The target is a bacterial EFR1 family ferrodoxin.

Target sequence: MIIYFSGTGNCQYVAEQIASAVDDKAVSVEDSDGKIALKKGEIFGIVFPTHFWEVPAIMREFLEKANITAEGEIYAFAIATYGTTPGCSGTDAKKLLQKKGIDLNAAFSLKMPDNWTPMFDLSDAEKVRRQNVEADNKLAELIENIKARVNGNHATPKAPYFVRTLSDKMYLKARRTSNFYVEDSCIGCGLCAKQCPVQAIKIQNGKPVWTKEHCTLCLRCLHLCPKFSIQYGDGKTKRHGQYHHP

Starting minibinder sequence: DELEEILREALRVLRFAIEDGPNYDPSDDDDDDFFDDYDYSDEERWRYLLFHALEMLRHVLYMIRQ

This is the structural model for those sequences.
């Protein structure tokens, strides 16, 4: 079984490709009750984007609440997708699973187009296409490593774990929903509220309102908006474009 | 105060990269005991520390402007 979180489709695609290759299932944290029973010899994978050097808040909370049991030895792996660095996410994944009684056998990383468009410019469609082609090539290699049950932390370049004292503060500040704003082009369609993975958005007076102080920072609402009316921070997101995995 | 804490931690990370970078050994990271089979050269260790410090600084600068 492969459990994933995906803001805009990268990790869904990765999880589905792996599940198909190993004749198994890919399940979103958004669709799982967190009760996972594994048989001897099964593969258990977690697939997630790197958020601010870390495992995303939604994945962390899912794993903290999950009940995972194994009937003997299993192969457990983690995959962090990233734009610049997987940070400490491999070590985070190991620590989270150890608390559930699961020994992580391997951590991997995969460079993909990064939907953190406050800083990444995804407006060049040809550049994004080439990045996805390169990611597909690397994914094929990663699948062979999983089939071979490779061990170790291959989520490189690795950050020293002590940087978590900074990354925790940065991530918490970035997750403040007051960082989002809505332009006048909003048509009140409600798609952002419907699709928010942590139900942080409601429609009030025909406009989205964030009803939670913090979200998981997946930017799905920004990227999914059919009018591109949801923006973040200083507004560079408007120039940097929207992204969904093809 | 939240911004002051972020800046203080950013200075700590940068100071570590500058002062300890040449002597940093990934095997000394007590929280990363996860089958580290890759033997980093001194230059690779320095390059990775600088890389992370710079990327974290870029994000801190973004946070300041909000």
């Amino acid at each position: 079984m492969i459990i994933y979180f995906s803001g805009t489709g990268n990790c869904q695609y990765v999880a589905e490709q792996i599940a198909s290759a190993v004749d198994d299932k890919a399940v979103s944290v958004e669709d799982s009750d967190g009760k996972i029973a594994l048989k001897k010899g099964e593969i258990f994978g977690i697939v997630f984007p790197t958020h601010f050097w870390e495992v995303p808040a939604i994945m962390r909370e899912f794993l903290e609440k999950a009940n995972i049991t194994a009937e003997g030895e299993i192969y457990a792996f983690a995959i962090a997708t990233y734009g610049t660095t997987p940070g400490c996410s491999g070590t985070d994944a190991k620590k989270l699973l150890q608390k559930k009684g699961i020994d992580l056998n391997a951590a991997f990383s995969l460079k993909m187009p990064d939907n953190w468009t406050p800083m990444f410019d995804l407006s060049d469609a040809e550049k994004v296409r080439r990045q996805n082609v390169e990611a597909d090539n690397k994914l094929a290699e990663l699948i062979e490593n999983i089939k071979a049950r490779v061990n170790g932390n291959h989520a490189t370049p690795k950050a020293p774990y002590f940087v978590r004292t900074l990354s925790d503060k940065m991530y918490l500040k970035a997750r403040r929903t007051s960082n989002f704003y809505v332009e006048d082009s909003c048509i009140g369609c409600g798609l952002c509220a419907k699709q928010c993975p942590v139900q942080a958005i409601k429609i009030q007076n025909g406009k989205p309102v964030w009803t939670k102080e913090h979200c998981t920072l997946c930017l799905r609402c920004l990227h999914l908006c059919p009018k591109f009316s949801i923006q973040y921070g200083d507004g560079k997101t408007k120039r940097h474009g929207q992204y969904h995995h093809p | 105060d939240e911004l002051e804490e972020i800046l203080r931690e950013a200075l700590r990370v940068l100071r570590f990269a500058i002062e300890d970078g040449p002597n940093y050994d990934p095997s000394d990271d007590d929280d990363d005991d996860f089958f580290d089979d890759y033997d980093y050269s001194d230059e690779e260790r320095w390059r990775y520390l600088l890389f992370h410090a710079l990327e974290m600084l870029r994000h801190v600068l973004y946070m300041i402007r909000q």

All structures and outcomes described here were computed, and none was measured at the bench.

## Variant 1: R12E

In the presence of R12E, predicted binding to the target appeared unaffected. The mutation reversed a charge in the binder's first helix, but neither version settled into a reliable position on the target, so there were no contacts to compare. The starting design remained the running best.

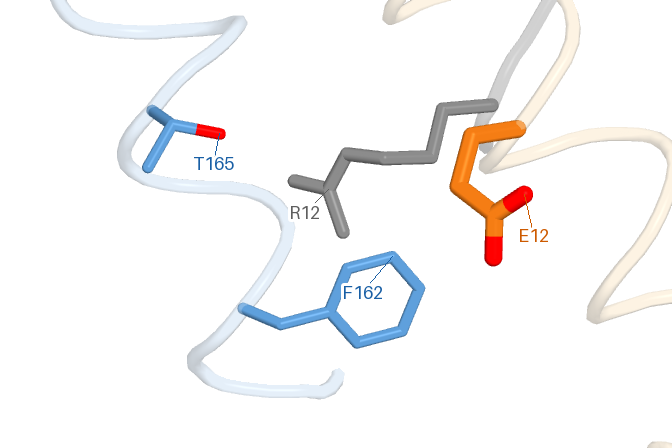
R12E near the target's Phe162 and Thr165, with the old side chain in gray, the new one in orange and target residues in blue. The close-ups each come from a single predicted structure, whose polar contacts are dashed; the description keeps to bonds found in a majority of the models.

## Variant 2: F34G

The predicted outcome of F34G for engagement of the target was an improvement. With Phe34 in its long loop, the binder had no well-defined placement; with glycine it acquired one, although Gly34 only grazed the target's Lys94. So little contact hardly explains the gain. Removing the ring, or freeing the backbone, may have let the neighboring loop residues settle. F34G was carried forward.

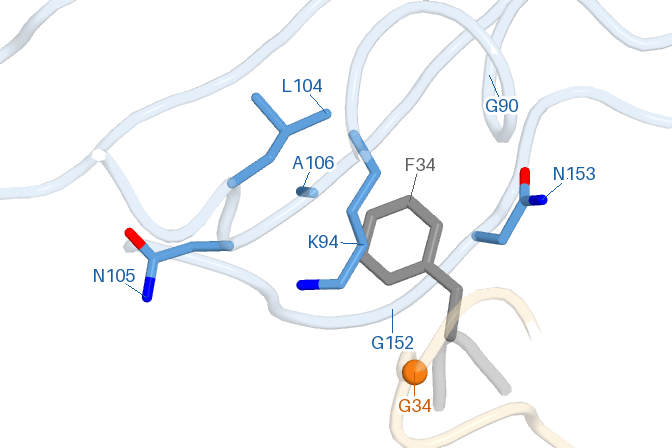
F34G with the target's Gly90, Lys94, Leu104 and Asn153.

## Variant 3: I6A

All told, the I6A variant was predicted to bind the target far more weakly. Ile6, in the binder's first helix, had rested against the target's Lys169, Met170 and Lys173, where methionine and the hydrocarbon stems of the lysines offer a greasy surface. Alanine was probably too short to cover it, and the complex lost its defined arrangement. Ile6 stayed.

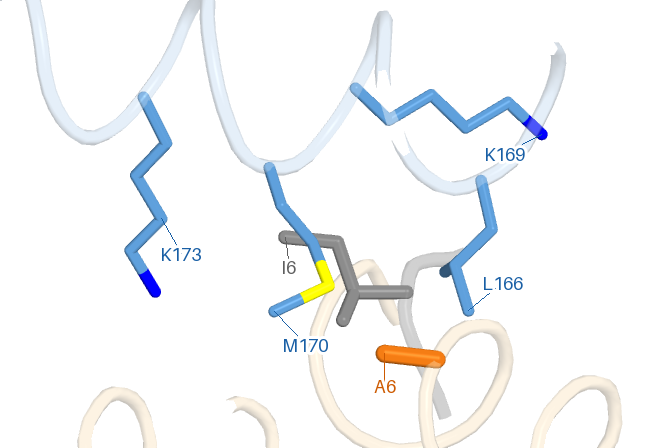
I6A with the target's Leu166, Lys169, Met170 and Lys173.

## Variant 4: M56Y

With M56Y present, modelled binding appeared greatly diminished. Met56, in the binder's second helix, had nestled among the target's Trp53, Val163, Leu166 and Ser167. A flexible methionine can mold itself to such a largely nonpolar site, whereas a rigid ring tipped with a hydroxyl may not fit. No dependable placement emerged for the tyrosine variant, and it was dropped.

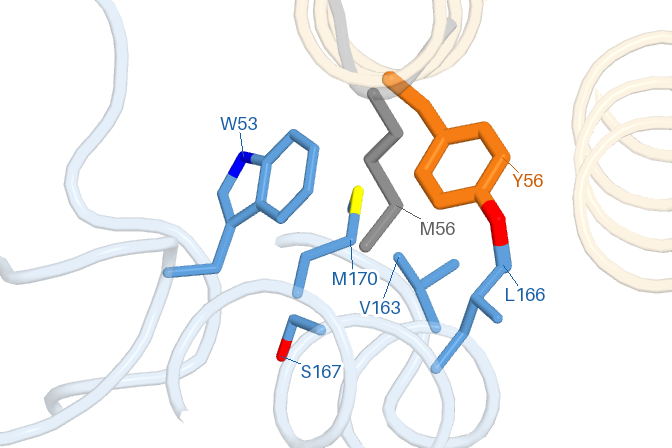
M56Y with the target's Trp53, Val163, Leu166 and Ser167.

## Variant 5: Y24W

For Y24W, the computed outcome was better engagement of the target. Tyr24 in the binder's loop had lain against the target's Pro160, and tryptophan kept that contact, while the binder's Tyr38 drew away from the target's Asn153. No new partner accounted for the gain, but aromatic rings stack well on proline, and the broader indole plausibly covered it better. This became the running best.

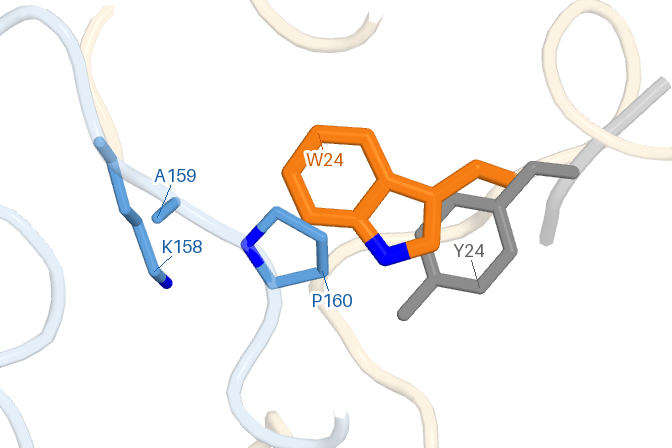
Y24W with the target's Lys158, Ala159 and Pro160.

## Variant 6: Y38E/E55D/M63F

Overall, the Y38E/E55D/M63F variant was expected to bind the target more strongly. In the binder's loop, Tyr38 had only brushed the target's Asn153, and Glu38 made no lasting contact. In the second helix, the shorter Asp55 kept glutamate's contacts with the target's Trp53 and Thr84, reached Thr85, and formed a hydrogen bond to Trp53. Phe63 retained methionine's packing against the target's Phe52, Met170 and Lys173 and added Ala174, as suits a flat ring on a mostly nonpolar patch.

Elsewhere, the binder's Phe16 met the target's Pro160, Trp24 met Lys158, and Asp29 hydrogen bonded to the backbone of Tyr161, while the first helix loosened against the target's Lys169 and Lys173. The credit could not be divided among the mutations, and all three were kept.

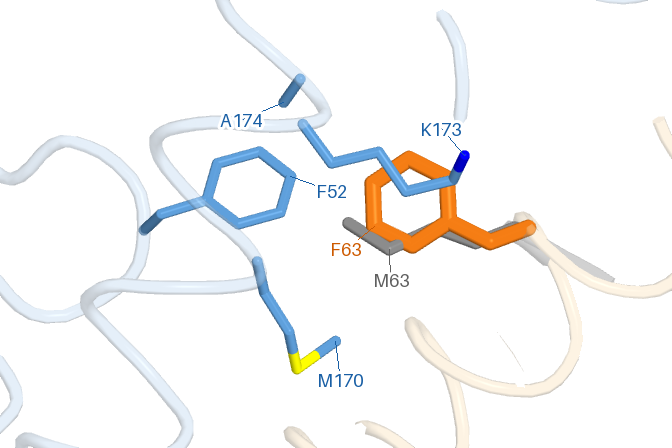
M63F with the target's Phe52, Met170, Lys173 and Ala174.

## Variant 7: F35W

In the presence of F35W, predicted binding appeared unchanged. The binder's loop residue Phe35 had sat among the target's Lys94, Leu104, Ala106, Ala107, Gly152 and Asn153, with its backbone hydrogen bonded to Lys158. Tryptophan preserved all this and reached Gly90, but the binder's Tyr40 and Gln66 lost hydrogen bonds to the target's backbone. The site seemed to accept a larger ring without rewarding it, and Phe35 stayed.

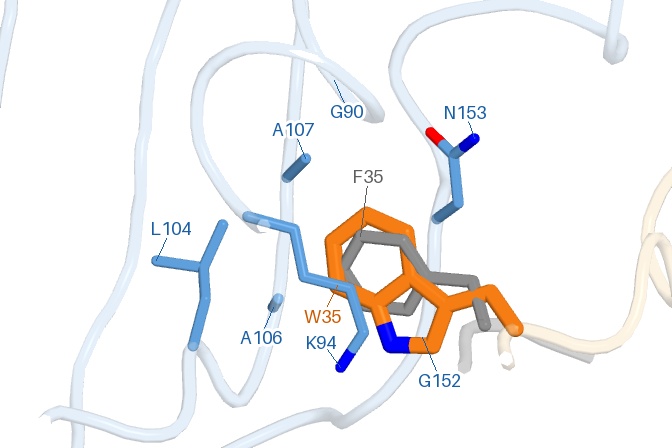
F35W with the target's Gly90, Lys94, Leu104 and Ala107.

## Variant 8: W24I/F35Y/R45F

The predicted outcome of W24I/F35Y/R45F was a large loss of engagement. The binder's Trp24 had covered the target's Lys158, Ala159 and Pro160, Phe35 had occupied the site by Leu104, and Arg45 in the second helix had leaned on Pro157. Afterward the binder had no convincing placement. Losing the indole, putting a hydroxyl in a nonpolar site or replacing the arginine could each have contributed. None was retained.

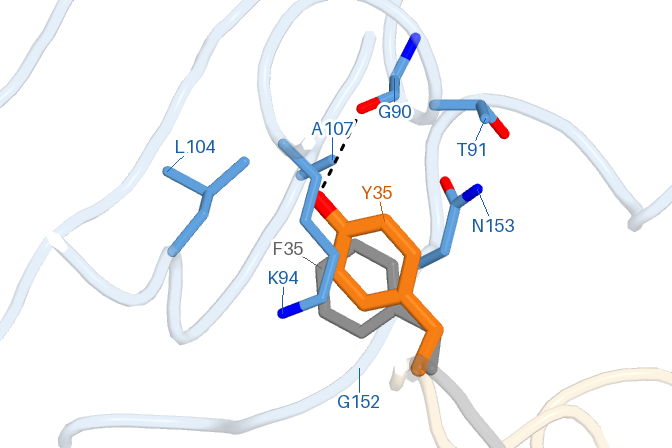
F35Y with the target's Lys94, Leu104, Ala107 and Asn153.

## Variant 9: E9F/P26D/D29G

Taken together, E9F/P26D/D29G gave a variant predicted to bind far more weakly. The binder's Glu9, in the first helix, had touched the target's Thr165 and Leu166. In the loop, Pro26 had touched the target's Lys158, and Asp29 had rested on Pro160 and hydrogen bonded to the backbone of Tyr161. The new complex was poorly defined. Removing a proline and adding a glycine may have slackened the loop, though E9F could also be responsible. The running best stood.

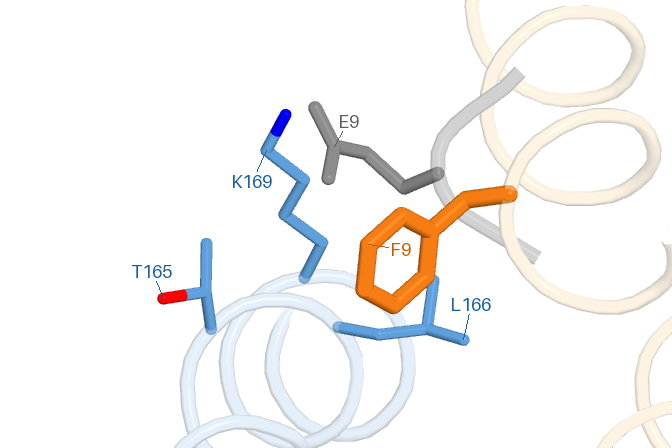
E9F with the target's Thr165, Leu166 and Lys169.

## Variant 10: D33N

With D33N, modelled binding appeared much the same. Asp33 in the binder's loop had formed a salt bridge with the target's Lys158, hydrogen bonded to Thr91 and Gln98, and packed against Thr91, Lys94 and Lys95. Neutral asparagine kept only the packing on Thr91. New contacts elsewhere, including the binder's Arg58 against the target's Met119, may have compensated, but the polar bonds seemed dispensable. D33N was not adopted.

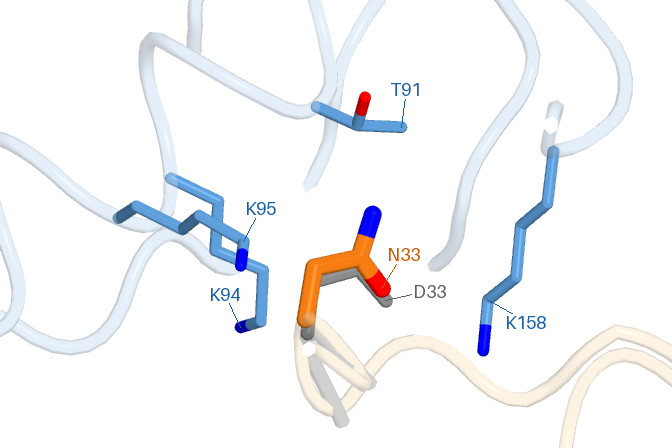
D33N with the target's Thr91, Lys94, Lys95 and Lys158.

## Variant 11: D31E

The computed outcome of D31E for engagement was no real change. The binder's loop residue Asp31 had formed salt bridges with the target's Lys95 and Arg164 and rested on Tyr161. Glutamate kept the Lys95 bridge and the Tyr161 contact but lost Arg164. Flexible basic partners can probably accommodate an acid of either length here. Asp31 remained.

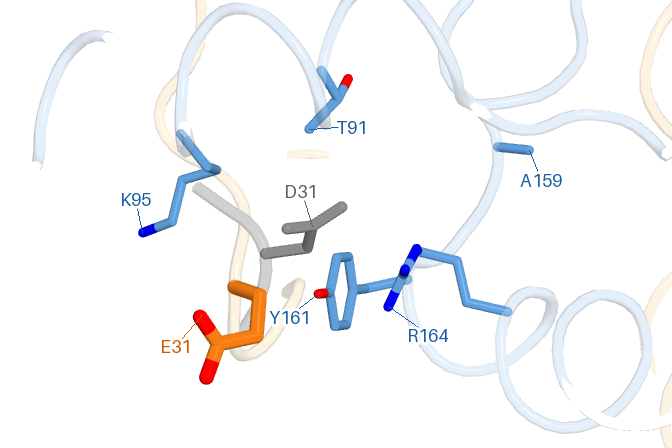
D31E with the target's Lys95, Tyr161 and Arg164.

## Variant 12: M56S

All told, the M56S variant was predicted to bind much more weakly. Small, polar serine presumably left empty the space that the binder's Met56 had filled among the target's Trp53, Val163, Leu166 and Ser167, and no reliable complex was found. Together with the tyrosine result, this suggested a site particular about both size and polarity. Methionine was kept.

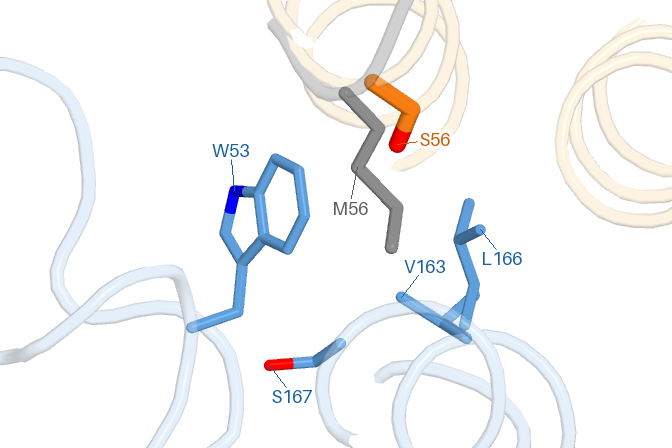
M56S with the target's Trp53, Val163, Leu166 and Ser167.

## Variant 13: I6A/D39I/M56F

In the presence of I6A/D39I/M56F, predicted binding appeared sharply diminished. By now the binder's Ile6 only skimmed the target's helix around Met170, and Asp39 in the loop only grazed the target's His154, while Met56 still filled its site beside the target's Trp53. The variant had no settled placement and was discarded. A ring at position 56 may again have fitted poorly, but I6A had already been damaging alone, so phenylalanine could not be singled out.

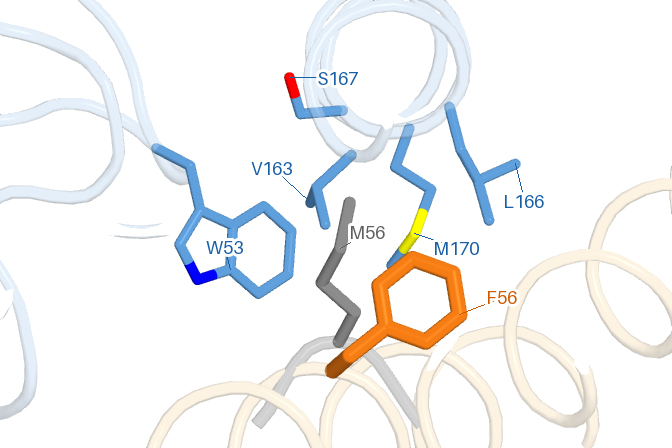
M56F with the target's Trp53, Val163, Leu166 and Met170.

## Variant 14: D55Y

For D55Y, the modelled outcome was a severe loss of engagement. The binder's Asp55 had hydrogen bonded to the target's Trp53 and tucked against Thr84 and Thr85. With tyrosine, the binder no longer docked consistently. Since glutamate had been accommodated earlier without that hydrogen bond, the likelier problem was the ring's bulk or the missing charge. Asp55 stayed.

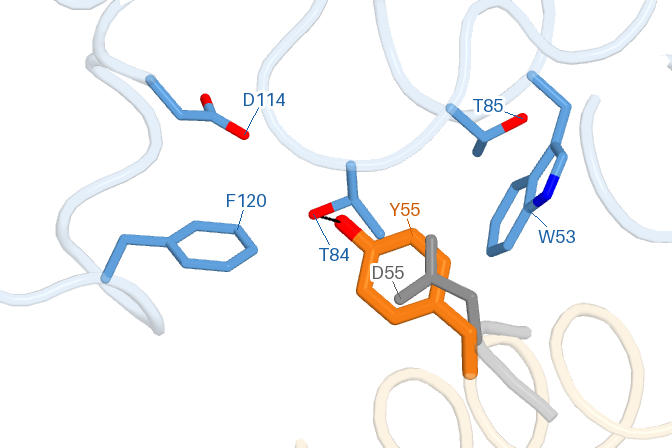
D55Y with the target's Trp53, Thr84 and Thr85.

## Variant 15: H52L/Q66M

On balance, the H52L/Q66M variant was expected to bind the target more strongly. In the binder's second helix, His52 had touched the target's Trp53, Gly87 and Val163, whereas leucine touched only Trp53. At the binder's C terminus, Met66 kept glutamine's contact with the target's Gly233 but gave up its hydrogen bond to the backbone of Asp234, which the binder's Tyr62 now supplied. The binder's Glu9 gained a salt bridge to the target's Lys169, while Asp31 lost its bridge to Arg164.

The mutated residues thus made fewer contacts, so the gain had no simple explanation. Leucine may suit the nonpolar surroundings better than histidine, but neither mutation was tested alone. Both were carried forward.

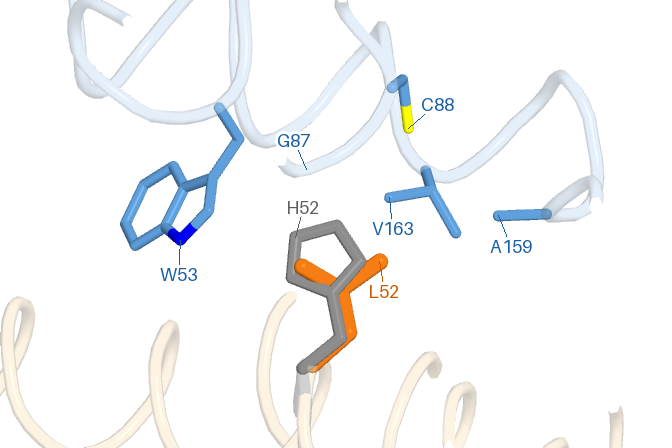
H52L with the target's Trp53, Gly87 and Val163.

## Variant 16: W24Y/Y40F/D55E

With W24Y/Y40F/D55E, predicted binding appeared unaffected. The binder's Tyr24 kept the target's Ala159 and Pro160 but lost Lys158. Phe40, in the loop, still lay against the target's Asn153, Thr156 and Pro157, without tyrosine's hydrogen bonds to the backbone there. Glu55 kept the target's Thr84 but let go of Trp53. New hydrogen bonds from the binder's Asp31 and Asp39 to the target's Lys95 and His154 may have offset these losses. The running best was unchanged.

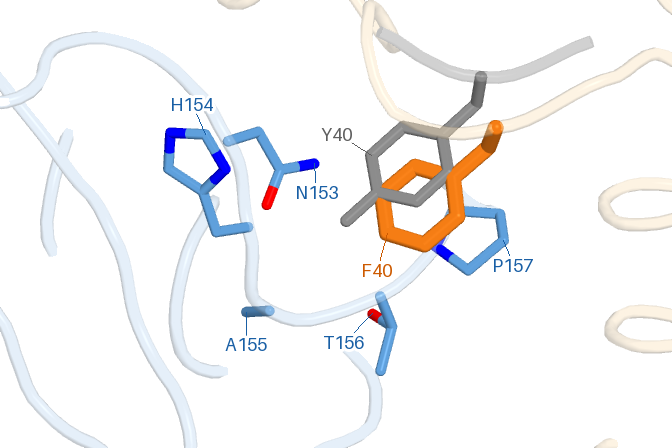
Y40F with the target's Asn153, Thr156 and Pro157.

## The final design

The best design overall was variant 15, carrying Y24W/F34G/Y38E/H52L/E55D/M63F/Q66M. It had a well-defined modelled interface and was predicted to bind far better than the starting design.

Final sequence: DELEEILREALRVLRFAIEDGPNWDPSDDDDDDGFDDEDYSDEERWRYLLFLALDMLRHVLYFIRM

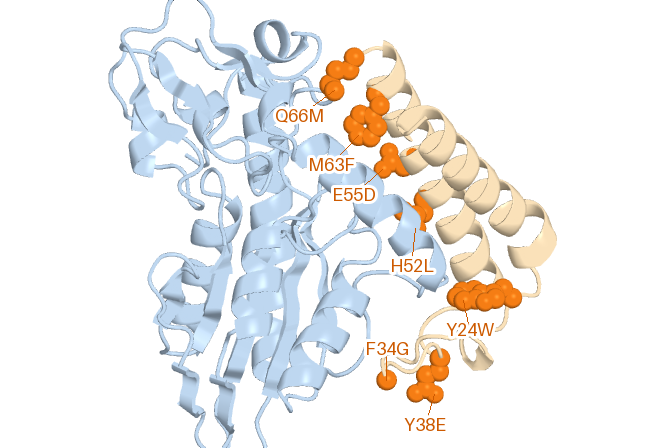
The whole final complex, with the target in pale blue, the binder in pale orange and side chains that differ from the start as orange spheres.

## What the target wants

The predictions favor a nonpolar core built around the binder's Met56, a flexible side chain fitted between the target's Trp53 and Leu166. Ile6 and Phe63 extend that core over the target's Met170, and Leu52 adjoins Trp53. At binder position 55, they favor an acid beside the target's Trp53 and Thr84, with aspartate adding a hydrogen bond.

In the binder's loop, the predictions favor glycine at 34 and aromatic rings on either side: tryptophan at 24 over the target's Pro160, phenylalanine or tryptophan at 35 by Leu104, and Tyr40 against Pro157. The binder's Glu9, Asp29 and Asp31 complement the target's Lys169, Lys158 and Lys95, though the individual salt bridges lost at binder positions 31 and 33 seemed to matter little.

The predictions argue against shrinking the binder's Ile6, replacing Met56 with something small and polar or with a bulky ring, and putting tyrosine at 55. More tentatively, because these mutations came in groups, they discourage removing the ring at 24 or disturbing Pro26 and Asp29.